# A minibinder for a NarL/FixJ family response regulator

The binder covers a helix and neighbouring loops on its target, a DNA-binding NarL/FixJ family response regulator from Nonomuraea. This surface has a nonpolar middle with charged and polar groups around the rim.

Target sequence: MTAIRVLIADDQADVRGAIMMILNGTDDIEVVGEAGDGEQAVTMARELRPDVVLMDVRMPRLDGVSAAGRLTGVCAVLILTTFATDEDASRARRAGVAGFLLKDTEATALVEAVRAAARGSG

The starting minibinder, 64 residues long: MSREEKKRNARDIVRAYKRKKGIPRVDDSNAEFLHNLFVYLVRLKGVSEREARRMIREVLEELN

All structures and effects described here are predictions from models, and none has been checked by experiment. Every mutation is in the binder, and each mutant is built from and compared with the best design so far, initially the starting one.

## The binder's second helix and its surroundings

What happens with tyrosine in place of Ile13 and arginine in place of Val39?

The mutant is expected to be a far weaker binder. Ile13 originally rests against the target's Met21 and Ala107, and Val39 against its Asp14 and Ala18. Both replacements are larger and may crowd the interface, but the mutant cannot be placed reliably on the target.

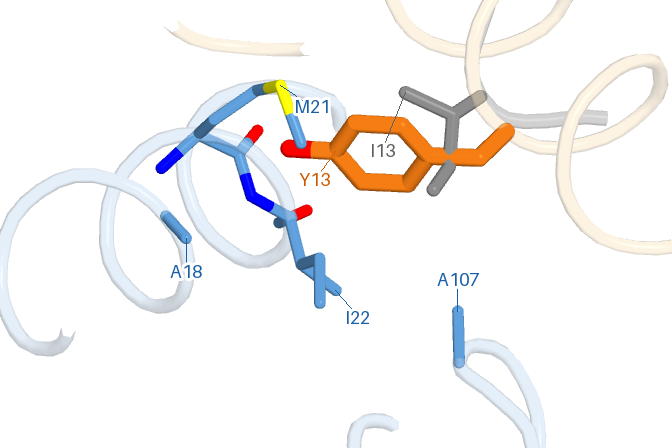
Tyrosine (orange) in place of Ile13 (gray), overlaid on the earlier pose, with target Ala18, Met21, Ile22 and Ala107 in blue. The close-ups each come from a single predicted structure, whose polar contacts are dashed; the discussion ignores those that don't recur across predictions.

What about histidine in place of Val39, alone?

A far weaker binder is expected, with no dependable bound arrangement. Valine is compact enough to lie against target Asp14 and Ala18, where a larger, more polar ring probably fits poorly.

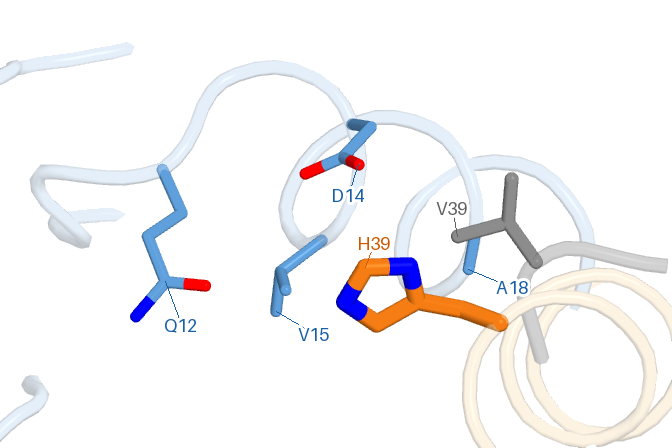
Histidine in place of Val39, overlaid on the earlier pose near target Asp14 and Ala18.

How does isoleucine in place of Leu37 fare with aspartate in place of Val39?

This pair is expected to make a much weaker binder. Leu37 normally touches target Met21. The new contacts are uncertain, but aspartate could be repelled by target Asp14, and isoleucine's different branching could disturb the packing.

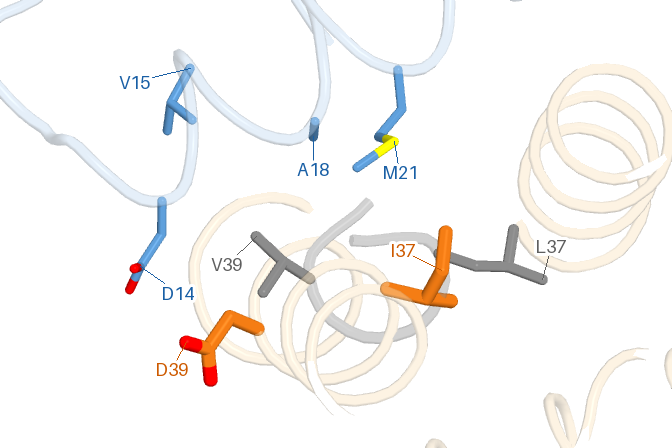
Isoleucine in place of Leu37 and aspartate in place of Val39, with target Asp14 and Met21.

What follows from serine in place of Tyr40 and asparagine in place of Arg43?

The expected result is a far weaker binder, whose position is unresolved. Tyr40 covers target Met21 and Ile22, while Arg43 hydrogen-bonds to the target's Gln12, forms a salt bridge with its Asp14 and leans on its Val15. The shorter replacements probably cannot reach these partners.

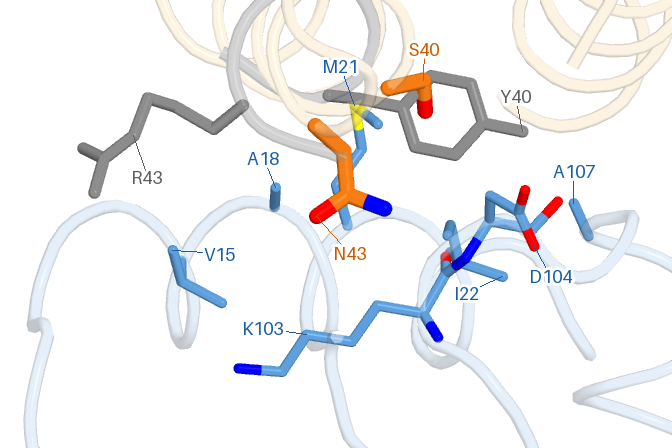
Serine in place of Tyr40 and asparagine in place of Arg43, overlaid on the earlier pose near target Val15, Met21 and Ile22.

And asparagine in place of Tyr40, by itself?

It is expected to be a much weaker binder. No clear pose emerges, but a small polar amide seems a poor substitute for a broad ring against the target's nonpolar Met21 and Ile22.

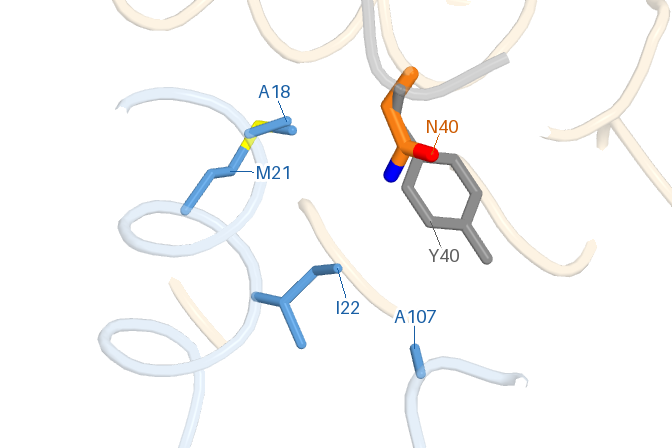
Asparagine in place of Tyr40, with target Met21 and Ile22.

What does alanine in place of Leu44 do?

It gives what is expected to be a far weaker binder, with uncertain placement. Leucine reaches target Val15 and Lys103, and trimming it to a methyl group likely leaves a gap.

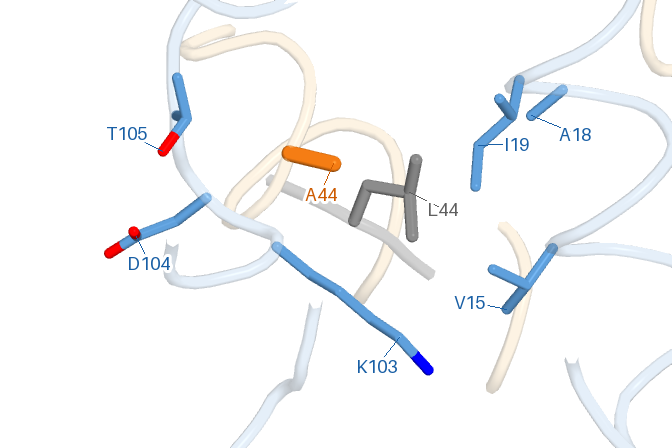
Alanine in place of Leu44, with target Val15 and Lys103.

How about threonine in place of Asn36?

Here a much weaker binder is expected. Threonine touches target Met21 as asparagine does, and the binder's Lys20 gains a salt bridge to target Asp27. However, Val39 loses contact with target Ala18, and Arg43 with target Val15. Branching close to the backbone may change how the helix sits.

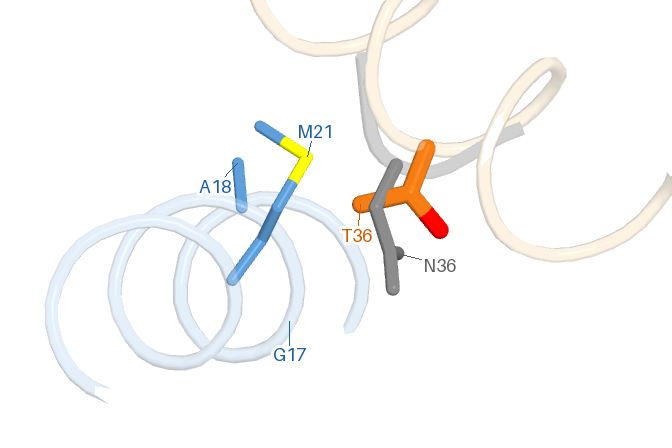
Threonine in place of Asn36, with target Gly17, Ala18 and Met21.

## Across both binder helices

What if tyrosine in place of Lys20 accompanies threonine in place of Asn36?

The combination is expected to be a far weaker binder, and its contacts cannot be assigned. Lys20 originally hydrogen-bonds to the backbone of target Asn24 and Thr26. Tyrosine may not reproduce this, although the threonine mutation is already damaging alone.

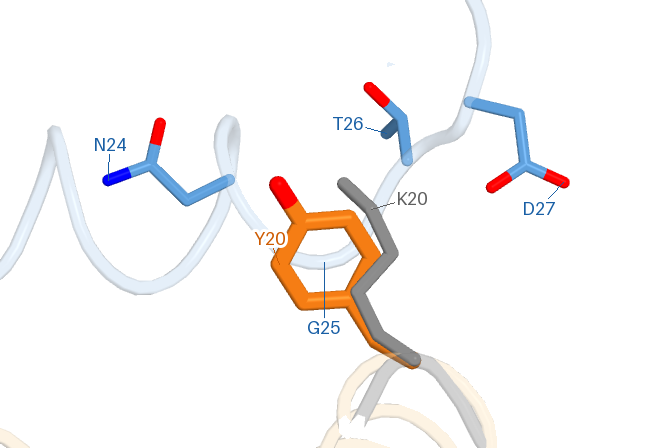
Tyrosine in place of Lys20, overlaid on the earlier pose near target Asn24, Thr26 and Asp27.

What comes of tyrosine in place of both Arg8 and Ile13?

A much weaker binder is the expectation, with no trustworthy pose. Removing Arg8 removes the charge that pairs with target Glu106, and a ring at position 13 may be too bulky beside target Met21 and Ala107. Either could be responsible.

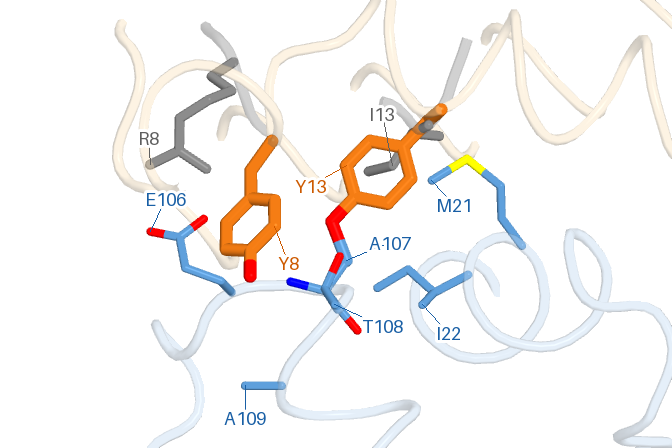
Tyrosine in place of Arg8 and Ile13, with target Met21, Glu106 and Ala107.

How does the design respond to tyrosine in place of Arg19 and isoleucine in place of Tyr40?

It is expected to become a far weaker binder, of uncertain orientation. Arg19 bonds to the backbone of target Gly25 and makes a salt bridge with target Asp27, which neutral tyrosine cannot do. Isoleucine is nonpolar but may lack the reach of Tyr40 toward target Met21 and Ile22.

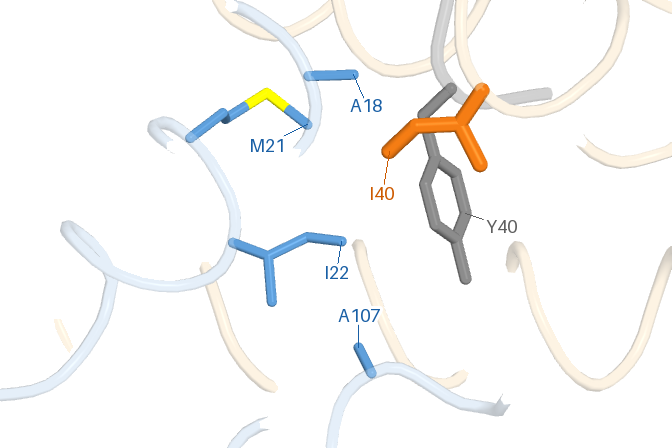
Isoleucine in place of Tyr40, with target Met21 and Ile22.

What about histidine in place of Val39 with tyrosine in place of Lys45?

This mutant is expected to be a much weaker binder, with no settled pose. Lys45 lies against target Asp104 and hydrogen-bonds to the target backbone there and at Thr105. Since histidine alone causes a large setback, little can be inferred about the tyrosine.

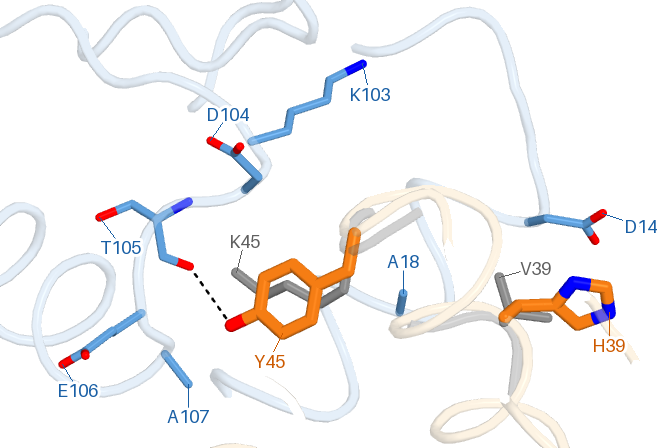
Histidine in place of Val39 and tyrosine in place of Lys45, with target Asp14, Ala18 and Asp104.

Where do glycine in place of Lys20 and methionine in place of Tyr40 lead?

They are expected to yield a far weaker binder, whose contacts are unclear. Glycine gives up lysine's bonds to the target backbone and may loosen the first helix. Flexible methionine may also cover target Met21 and Ile22 less well than a ring.

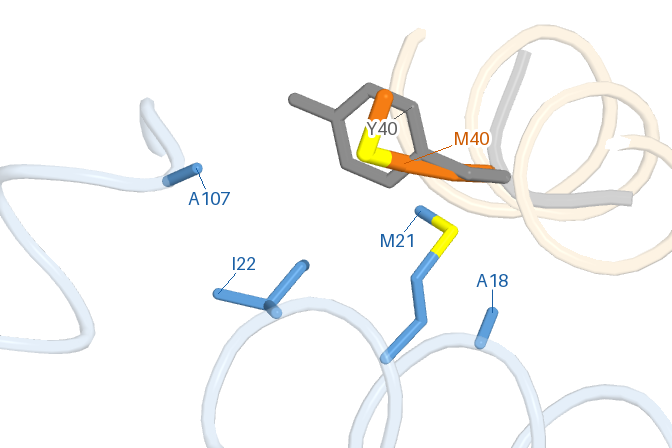
Methionine in place of Tyr40, with target Met21 and Ile22.

What is the effect of glutamine in place of Leu44 and tyrosine in place of Lys45?

The binder is expected to be much weaker and cannot be positioned with confidence. Glutamine would bring a polar group to target Val15, while tyrosine may forfeit lysine's bonds to target Asp104 and Thr105. Their effects cannot be separated.

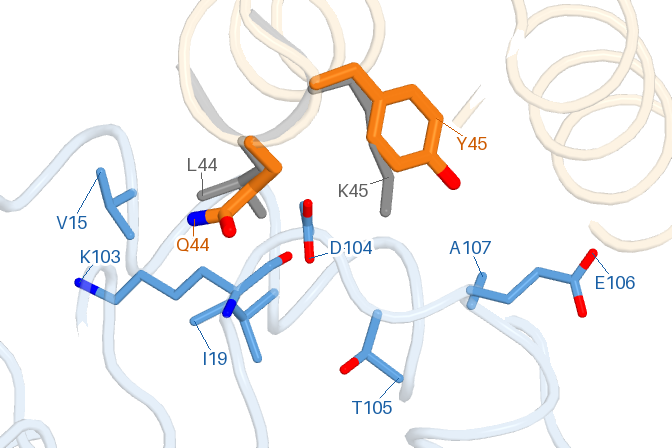
Glutamine in place of Leu44 and tyrosine in place of Lys45, overlaid on the earlier pose near target Val15, Lys103 and Asp104.

And leucine in place of Arg8 with histidine in place of Leu44?

A far weaker binder is expected, without a reliable pose. Leucine cannot keep the salt bridge to target Glu106, and histidine's polar ring may suit the spot beside target Val15 and Lys103 poorly.

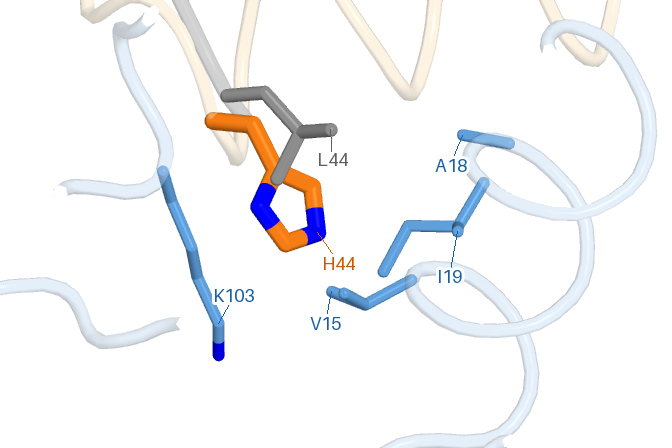
Histidine in place of Leu44, overlaid on the earlier pose near target Val15 and Lys103.

What does glycine in place of Asn36 change?

The mutant is expected to be a much weaker binder, and where it sits is uncertain. Glycine has no side chain to lay against target Met21, and its flexibility may destabilize the second helix.

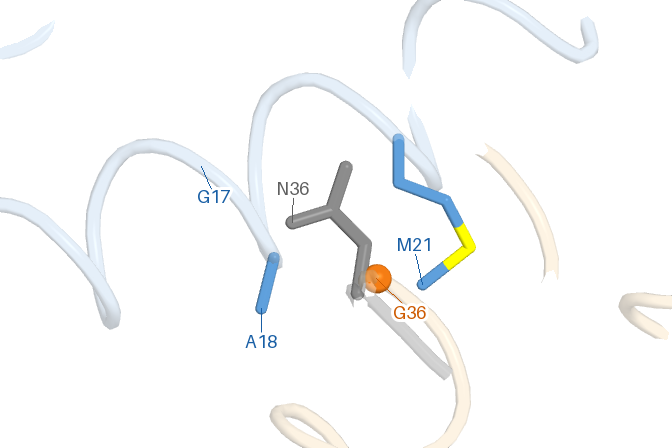
Glycine in place of Asn36, with target Gly17, Ala18 and Met21.

## The target loop from Lys103 to Glu106

What happens with isoleucine in place of Leu44 and leucine in place of Lys45?

This is expected to be a stronger binder, and both mutations are carried forward. Isoleucine keeps the contacts with target Val15 and Lys103. Leu45 still touches target Asp104 but lacks lysine's hydrogen bonds, and the binder's Glu5 now lies near the like-charged target Glu106. These contacts do not readily explain the gain, though leucine may be easier to shield from water than lysine.

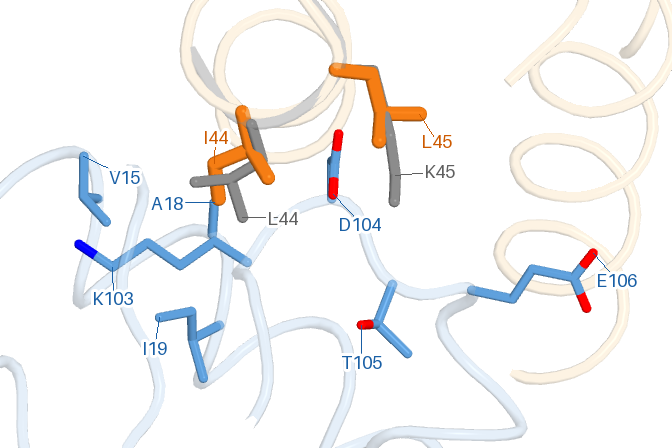
Isoleucine in place of Leu44 and leucine in place of Lys45, with target Val15, Lys103 and Asp104.

How do serine in place of Asn9 and methionine in place of Val47 fare?

A stronger binder is expected, making this the best design so far. Like asparagine, serine touches target Glu106 and bonds to the backbone of target Ala107. Position 47 has no lasting target contact before or after. The binder's Met1 gains contact with target Asp104 and Thr105, and its Asp12 with target Thr108. Meanwhile Lys20 loses its bond to target Asn24, and Leu37 and Tyr40 leave target Met21. The smaller serine might let the first helix settle closer, but neither mutation is tried alone.

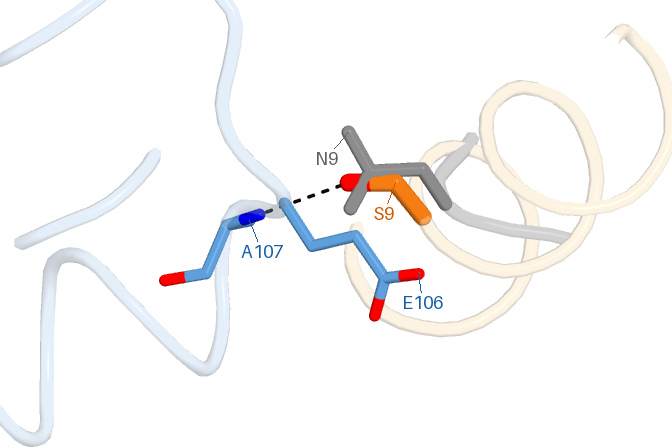
Serine in place of Asn9, with target Glu106 and Ala107.

What about valine in place of Ile44 and methionine in place of Leu45?

The pair is expected to give a weaker binder and is not kept. Valine touches target Lys103 but no longer target Val15, suggesting it is too short, while methionine retains target Asp104. Elsewhere, contacts return between Lys20 and target Asn24 and between Tyr40 and target Met21. However, Lys20 loses a salt bridge to target Asp27, Met1 leaves target Thr105, and Asn36 leaves target Ala18.

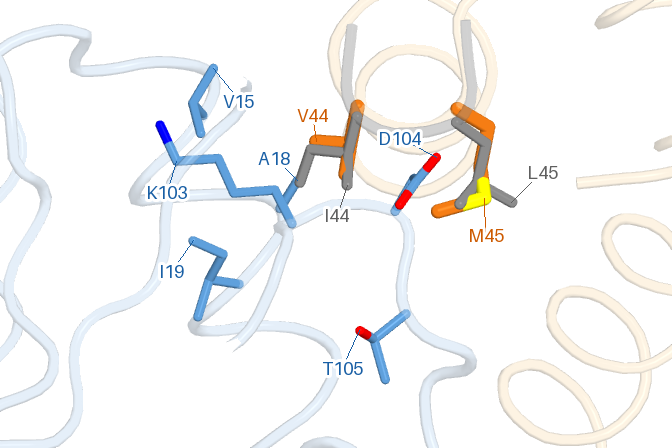
Valine in place of Ile44 and methionine in place of Leu45, with target Val15, Lys103 and Asp104.

What does leucine in place of Ile44 do?

It is expected to make a stronger binder, and this return to the original residue is kept. Both side chains touch target Val15 and Lys103, and the only new feature is the binder's Asp12 approaching the like-charged target Glu106. The contacts leave the gain unexplained, but leucine's shape or greater preference for helices may help.

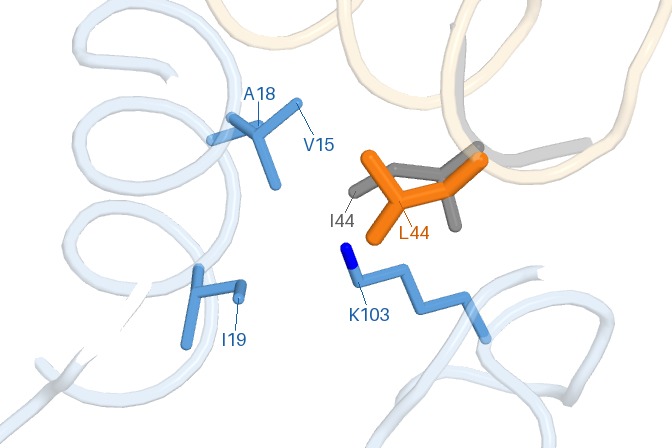
Leucine in place of Ile44, with target Val15 and Lys103.

## The interface as a whole

The best design overall is: MSREEKKRSARDIVRAYKRKKGIPRVDDSNAEFLHNLFVYLVRLLGMSEREARRMIREVLEELN

It carries serine in place of Asn9, leucine in place of Lys45 and methionine in place of Val47. It is expected to be a far stronger binder than the starting design, and its interface is modelled with confidence.

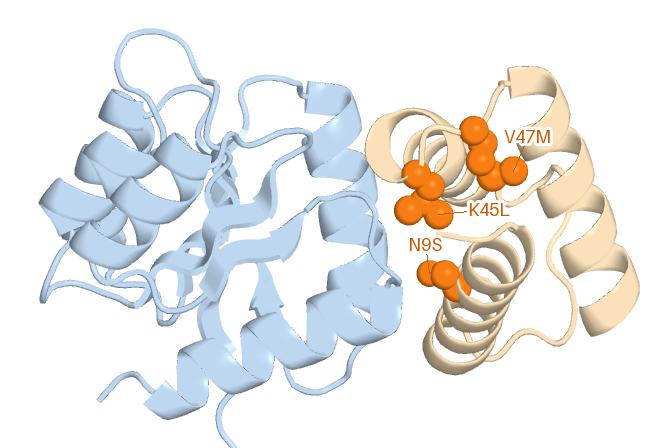
The final complex, with the target pale blue, the binder pale orange and side chains that differ from the start as orange spheres.

What does this target want from a binder?

The predictions favor a closely fitted second helix, and single mutations give the clearest evidence. They support compact valine at 39 against target Ala18, asparagine at 36 beside target Met21, and leucine at 44 against target Val15 and Lys103. They also support tyrosine at 40, which in the best design covers target Ile22 and bonds to the backbone of target Thr105 and Ala107.

Other positions change only in pairs, so their preferences are less certain. The favored design keeps nonpolar Ile13 against target Met21, Ile22 and Ala107, with small, polar Ser9 and nonpolar Leu45 beside the target loop. Positive side chains meet the acidic rim: Arg8 pairs with target Glu106, Arg19 and Lys20 with target Asp27, and Arg43 with target Asp14.

The predictions favor preserving these charge pairs and avoiding bulky or charged residues at 39, smaller nonaromatic ones at 40, short or polar ones at 44, and glycine or threonine at 36.